The target is a glutaredoxin-like protein from Saccharomycetaceae.

Target sequence: MIQRVFSRSIHYSRPAQNLNNVRLTLFSKANCGLCTKAKTVLSSVLEEDKYKDKVQLNLIDIDSPNNKEWWDKYCFDIPVLHIENNKSGEISKIFHKMTESEVKDGIHEME

Starting nanobody, numbered sequentially along its chain: EVQLLESGGGEVQPGGSLRLSCAASGFTVSSDLMSWYRQAPGKQREWVSVIFYDGKTRYAESVKGRFTISRDNAKNTLYLQMSSLRAEDTAVYYCAKRDYSGGRADTYWGQGTLVTVKP

Predicted complex (target, then binder):
């Protein structure tokens, strides 16, 4: 499931501008097949030369004792991806399944 | 403490084969992106191959069809099977762990193992 993102542009955004403003967070857990697929999709995108070392990715294990808040929020929904613009604080979310194309579109909408 | 220890390098004739190993400790090889890089004398370190969390693999174009990355989760070891070796494959080969848990990817490196393909 993809939630609506807020656009900052009157016109369509240019690809790959200001990737440093984009932060990804994946909420996941061990022994979760969809989570493994999501990690692969995300890292496959972020290891491409265009994105490599430009877009931040945090991996959050919701079963970790320090992450009870995230467990309470997302335990029935994992994996959950947050795509965040660091300047505006806008966040869009992708639940359960994601493709490289959806991830790339989300990154560019948030830059 | 994360440690990566490469082995299996040596001298080989053109067209020959070698298998590199990277023994990992302090983490589980299937929990992170595991990669091989190489650095030829006087050149910048370059990416060679990666194995993703689900076991999918990618290769640099220069090695595609000749090199195979794999891992053995029971031994916590990453491998690079190299075949049809060429002089341009001469380099120090590094095992690398790409860790996304800290926001930006951190790379942990082994000490490297030298592969020399005699002309």

All structures and binding effects here are predictions from scoring computer-generated interfaces, and none has been measured.

What happens when the binder takes Y53F and G102E? Y53, in CDR2, rests against target K39, and G102, in CDR3, only brushes target N58. The candidate scores far below the starting design, which is kept, and has no reliable binding pose. Losing the tyrosine hydroxyl or replacing a flexible glycine could be responsible, but this pair cannot separate the two.

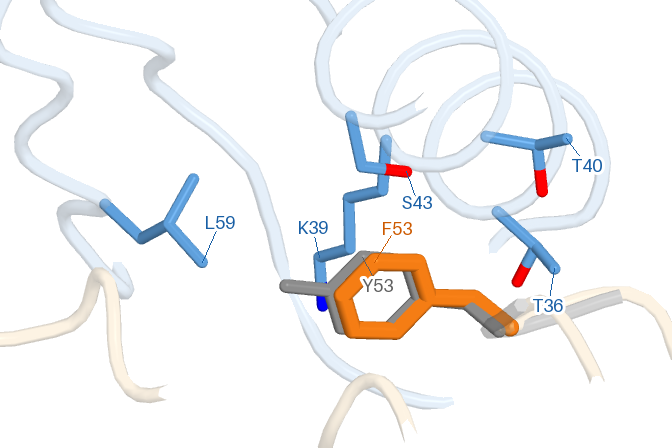
Y53F is shown near target K39, T40 and S43, with the old side chain gray, the new one orange and target residues blue. The close-ups each come from a single predicted structure, whose polar contacts are dashed; the text follows the consensus of the predictions, so the two can differ.

How do D54I and R104L fare? D54, in CDR2, hydrogen-bonds to T40 on a target helix through both side chain and backbone, while R104, in CDR3, bonds to the backbone of target D53. The modelled interface improves, and both mutations are carried forward. I54 keeps the backbone bond and lies against target T36, K37 and T40, L104 stretches along target D53, K54, V55 and Q56, and binder K56 gains a salt bridge to target E100. Broader nonpolar packing may outweigh the lost hydrogen bonds, though neither mutation can be credited alone.

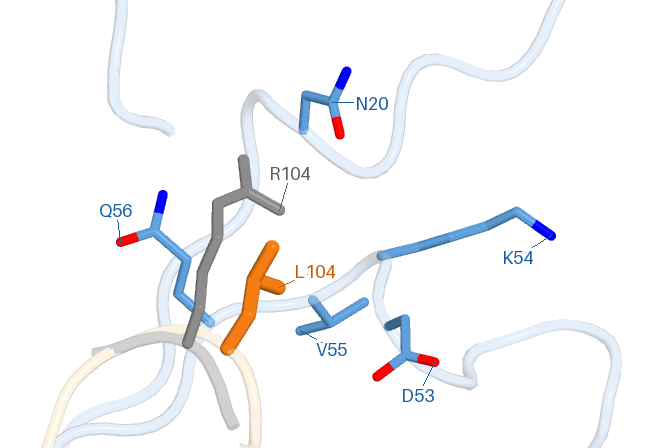
R104L is shown with target D53, K54, V55 and Q56.

What do L33Q and K56H do? L33, in CDR1, packs against target S43 and E47, and K56, in CDR2, makes the salt bridge to target E100. The pair is predicted to impair binding severely and is dropped. No dependable pose emerges. Glutamine makes a nonpolar contact polar, and histidine is mostly uncharged, so either could contribute.

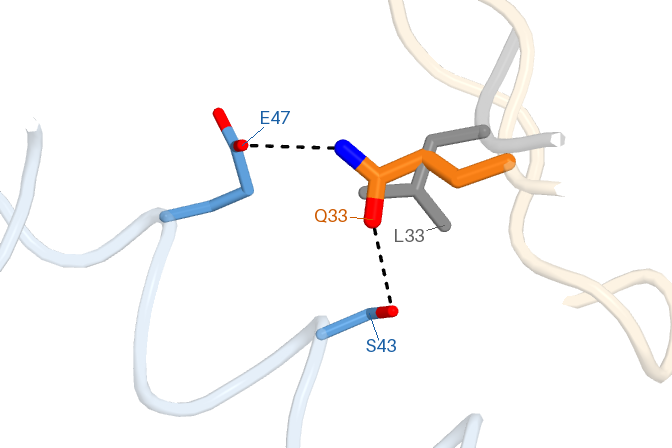
L33Q is shown beside target S43 and E47.

What about L33R with R58N? Here the leucine facing target S43 and E47 changes along with R58, in CDR2, which hydrogen-bonds to the side chain and backbone of target S44. This candidate scores far below the best design so far and cannot be placed with confidence. Arginine may be too long and polar for the leucine's place, or asparagine too short to reach target S44.

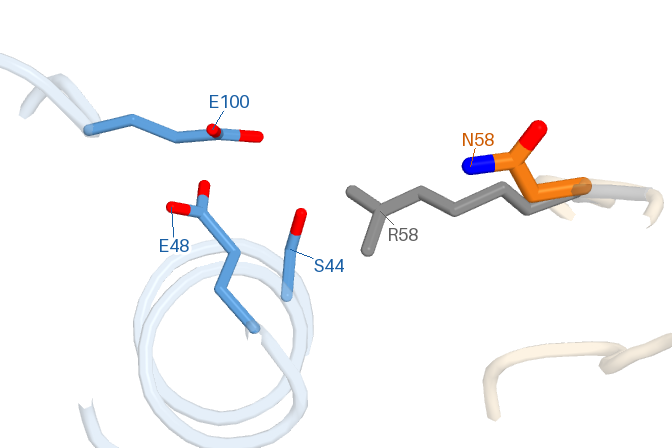
R58N is laid onto the earlier design's pose near target S44, E48 and E100.

How does CDR2 respond to F52Y, Y53F and I54V? F52 covers target T40, S43 and S44, Y53 meets target K39 and T40, and I54 contacts target T36, K37 and T40. Together the mutations are predicted to be highly damaging, leaving no trustworthy pose. Each is conservative, but all face the same helix, where small changes in shape and polarity may add up.

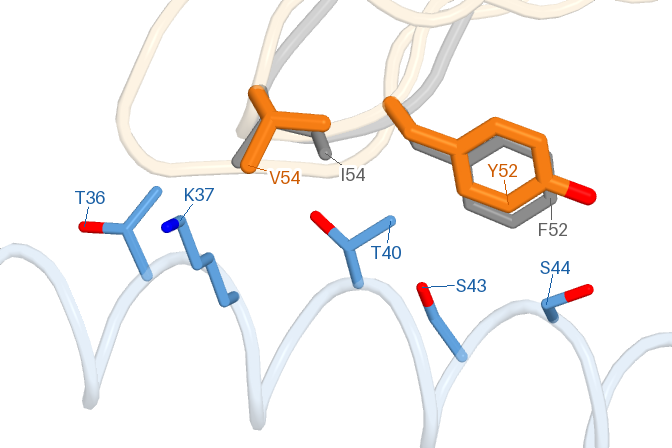
I54V and F52Y are shown with target T36, K37, T40, S43 and S44.

What follows from I54H, S101W and L104K? I54 sits on the target helix around T40, S101 in CDR3 grazes target L57, N58 and L59, and L104 lies along target D53 to Q56. The modelled interface deteriorates sharply, and the binder's position becomes uncertain. Two nonpolar packing residues turn polar while a small one becomes very bulky, and any of these changes could be the cause.

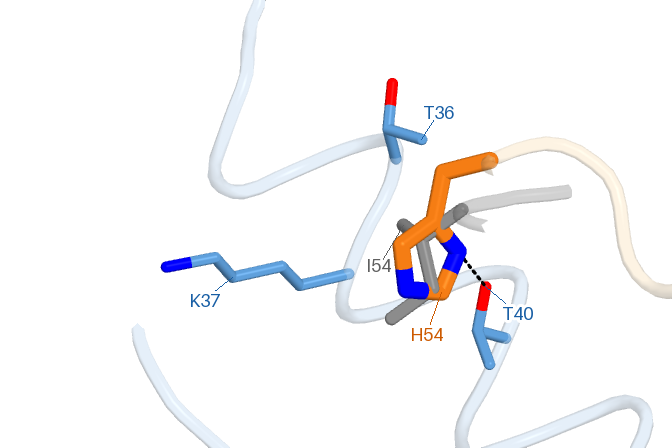
I54H is shown near target T36, K37 and T40.

Where do I54Y, Y100F and S101L lead? Y100, in CDR3, nestles against target L46, E47 and L57 and hydrogen-bonds to E47. I54 contacts the target helix, and S101 skims the target strand around N58. The combination is expected to reduce affinity greatly, and it yields no credible pose. Phenylalanine lacks the hydroxyl for bonding to target E47, although crowding by the two enlarged side chains is also plausible.

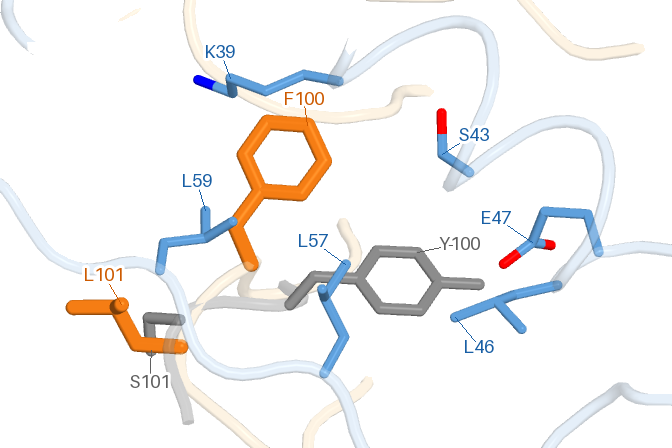
Y100F and S101L are laid onto the earlier design's pose near target L46, E47, L57 and L59.

What does G102E do by itself? The binder's glycine makes only glancing contact with target L57 and N58. This mutation is predicted to be advantageous and joins D54I and R104L in the best design so far. E102 itself still hardly meets the target, but its neighbour S101 gains a backbone-to-backbone hydrogen bond with target L59. Glutamate may steady the loop in a shape that pairs with the target strand. This also casts suspicion on Y53F in the first candidate, although the surrounding sequence differs.

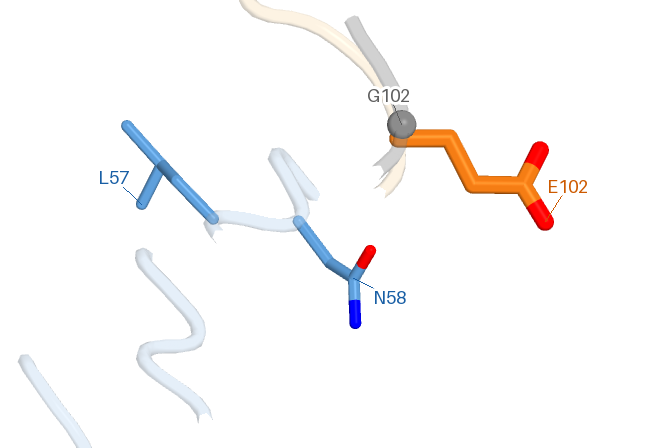
G102E is shown beside target L57 and N58.

How does D106R compare? D106, in CDR3, has no consistent contact with the target. The charge reversal is predicted to be tolerated, scoring about level with the best design so far, and is not adopted. R106 finds no steady partner either, which probably explains why its charge matters little. Elsewhere, binder R58 loses its packing against target S44 without evident cost.

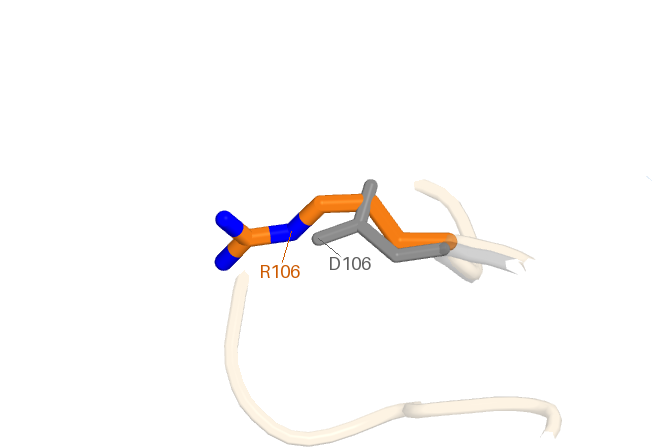
D106R is shown with no target residue close enough to be drawn.

What is the effect of S31W and G103V? S31, in CDR1, lightly touches target K39. G103, in CDR3, uses its backbone to hydrogen-bond with the backbone of target L57 and with target N58. The candidate is predicted to impair binding heavily, and its pose is unresolved. A branched side chain may disturb the close approach to the strand, though the large tryptophan could also be at fault.

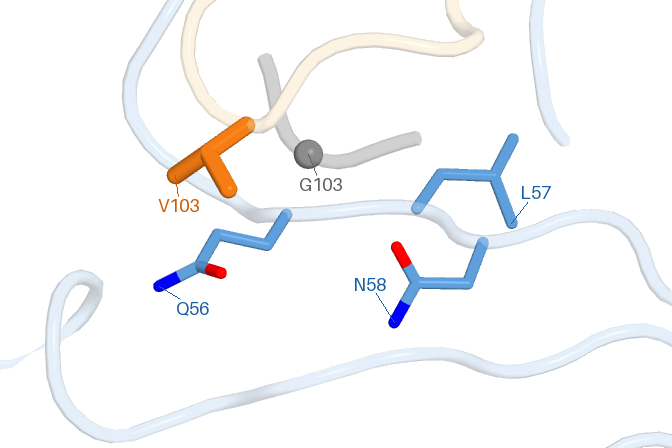
G103V is laid onto the earlier design's pose beside target Q56, L57 and N58.

What comes of F52Q with S101Y? The F52 ring lies over target T40, S43 and S44, and S101 now pairs with the backbone of target L59. The result scores far below the best design so far, with no reliable placement on the target. Glutamine may be a poor substitute for a broad aromatic face, and tyrosine may crowd the backbone pairing.

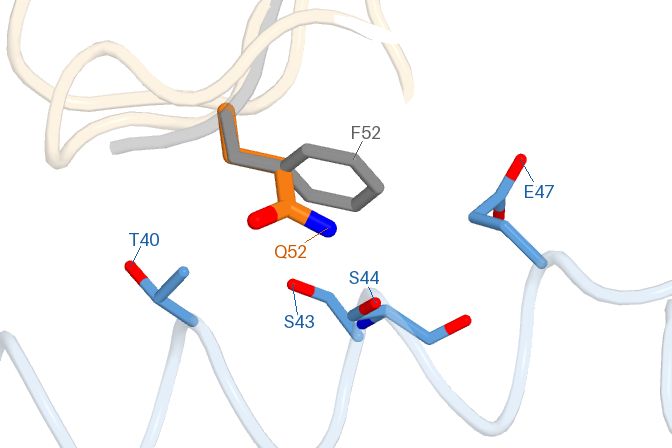
F52Q is laid onto the earlier design's pose near target T40, S43, S44 and E47.

How do I54Y, Y100V and A105Q work together? I54 packs around target T40, Y100 spans target S43, L46, E47 and L57, and A105, in CDR3, just reaches target D53. A large reduction in affinity is expected, and no convincing pose is found. Valine has neither the reach nor the hydroxyl of tyrosine, which offers one explanation. However, both candidates that have changed Y100 also carry I54Y, so the effects remain entangled.

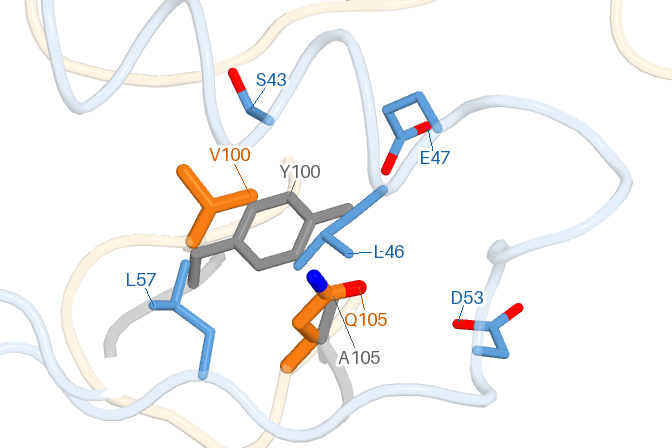
Y100V and A105Q are laid onto the earlier design's pose near target L46, E47, D53 and L57.

What if the binder carries Y100P and S101E? Y100 bridges the target's helix and strand while bonding to its E47, and S101 bonds to the backbone of target L59. The modelled interface deteriorates greatly, this time with position 54 untouched. There is no firm pose to inspect, but proline removes the aromatic ring and restricts the backbone right beside the strand pairing. The new negative charge may contribute too.

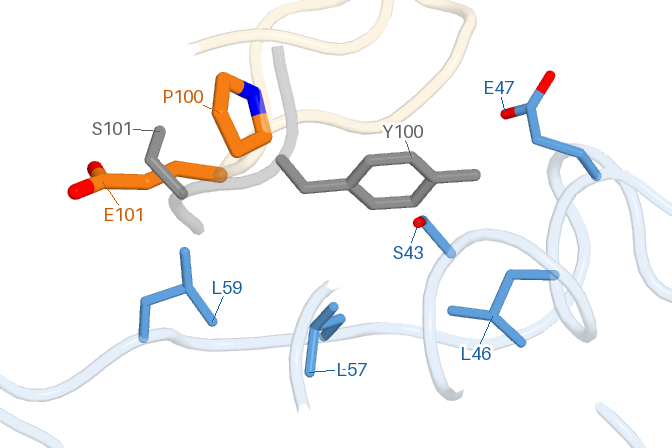
Y100P and S101E are laid onto the earlier design's pose near target L46, E47, L57 and L59.

What does G103I do alone? The backbone of this binder glycine bonds to target L57 and N58. The mutation is predicted to be severely damaging, and the binder has no well-defined placement. Here the loss can be assigned to a single position. Glycine probably permits a close approach or a backbone shape that branched side chains cannot match, which also fits the candidate carrying G103V.

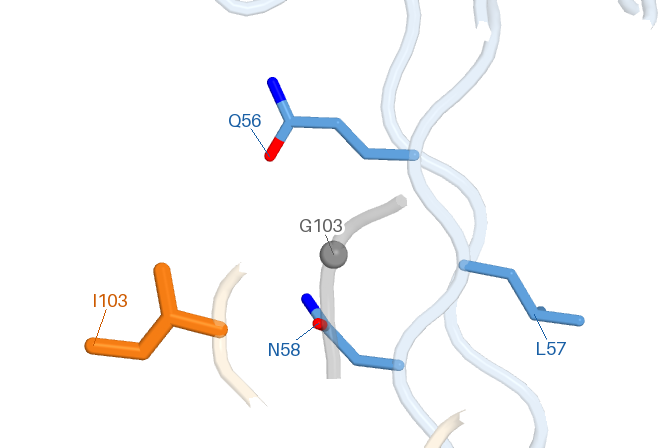
G103I is laid onto the earlier design's pose beside target Q56, L57 and N58.

How do S31D, I54D and R58K turn out? S31 brushes target K39, I54 lies against target T36, K37 and T40, and R58 both packs against and hydrogen-bonds to target S44. The set is predicted to improve binding, and all three are kept. D31 has no steady contact, the restored D54 regains its side-chain hydrogen bond to target T40, and K58 bonds to target S44. Meanwhile, binder Y53 loses contact with target T40, and binder K56 loses its salt bridge to target E100. These contacts do not clearly explain the gain. The return to aspartate does suggest that isoleucine is dispensable once L104 and E102 are present.

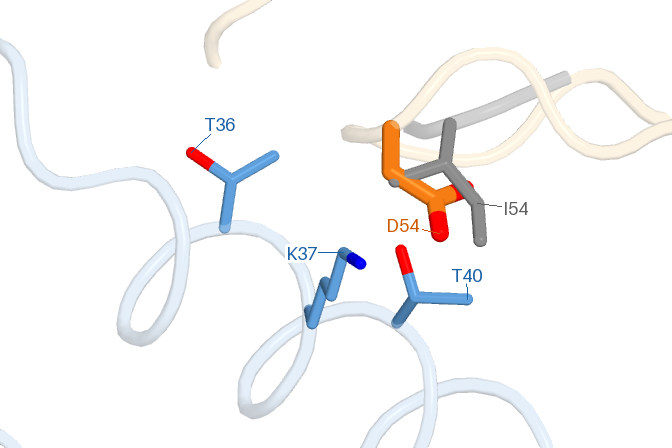
I54D is shown with target T36, K37 and T40.

What happens with Y100K and S101N? Y100 still contacts target S43, L46, E47 and L57, and S101 still pairs with target L59. The candidate scores far below the best design so far and lacks a dependable pose. Lysine could in principle pair with target E47, but it may be unable to replace the ring's packing against the target leucines. The asparagine's share is unknown.

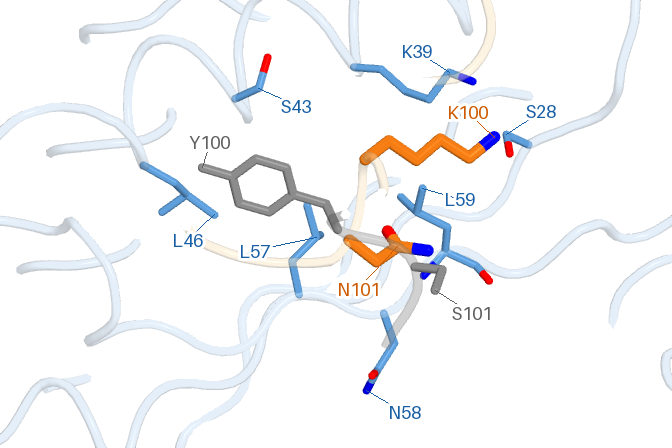
Y100K and S101N are laid onto the earlier design's pose near target S43, L46, L57, N58 and L59.

The best design overall carries S31D, R58K, G102E and R104L, with position 54 back at its original aspartate. It scores far above the starting design, and its interface is predicted with confidence.

Final sequence: EVQLLESGGGEVQPGGSLRLSCAASGFTVSDDLMSWYRQAPGKQREWVSVIFYDGKTKYAESVKGRFTISRDNAKNTLYLQMSSLRAEDTAVYYCAKRDYSEGLADTYWGQGTLVTVKP

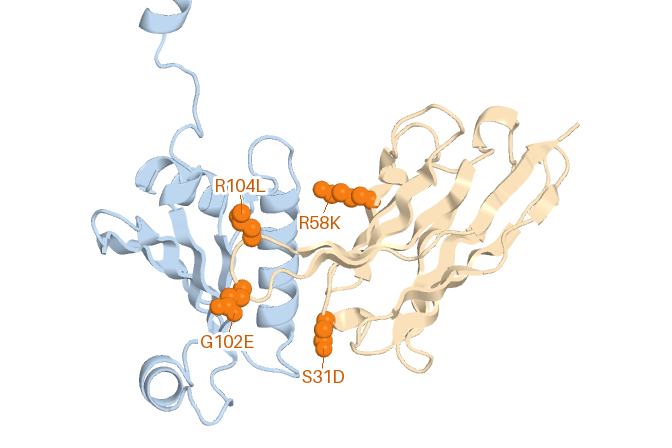
The whole final complex is shown with the target pale blue, the binder pale orange and the side chains that differ from the start as orange spheres.

The predictions favor a binder that holds both the target helix from K39 to E47 and the target strand from Q56 to L59. On the helix, they favor nonpolar L33 and aromatic F52 and Y53 for packing, with D54 hydrogen-bonding to target T40 and K58 to target S44. Isoleucine at binder position 54 and arginine at 58 also appear in improved designs. Binder R98, which is never varied, forms salt bridges with target E47 and D53, although it sits near the like charge of target K52.

Between helix and strand, the favored residue is binder Y100, with a ring for target L46 and L57 and a hydroxyl for target E47. Along the strand, the binder works through its backbone, so the predictions favor a small S101 and a glycine at 103, with E102 probably supporting the loop and L104 packing along target D53 to Q56. The charge at binder position 106 appears to matter little.

The clearest thing to avoid is a branched side chain at binder position 103. The predictions also disfavor every candidate that replaces L33, F52, Y53, Y100 or S101, even conservatively, but those mutations always come with others, so their individual costs remain uncertain.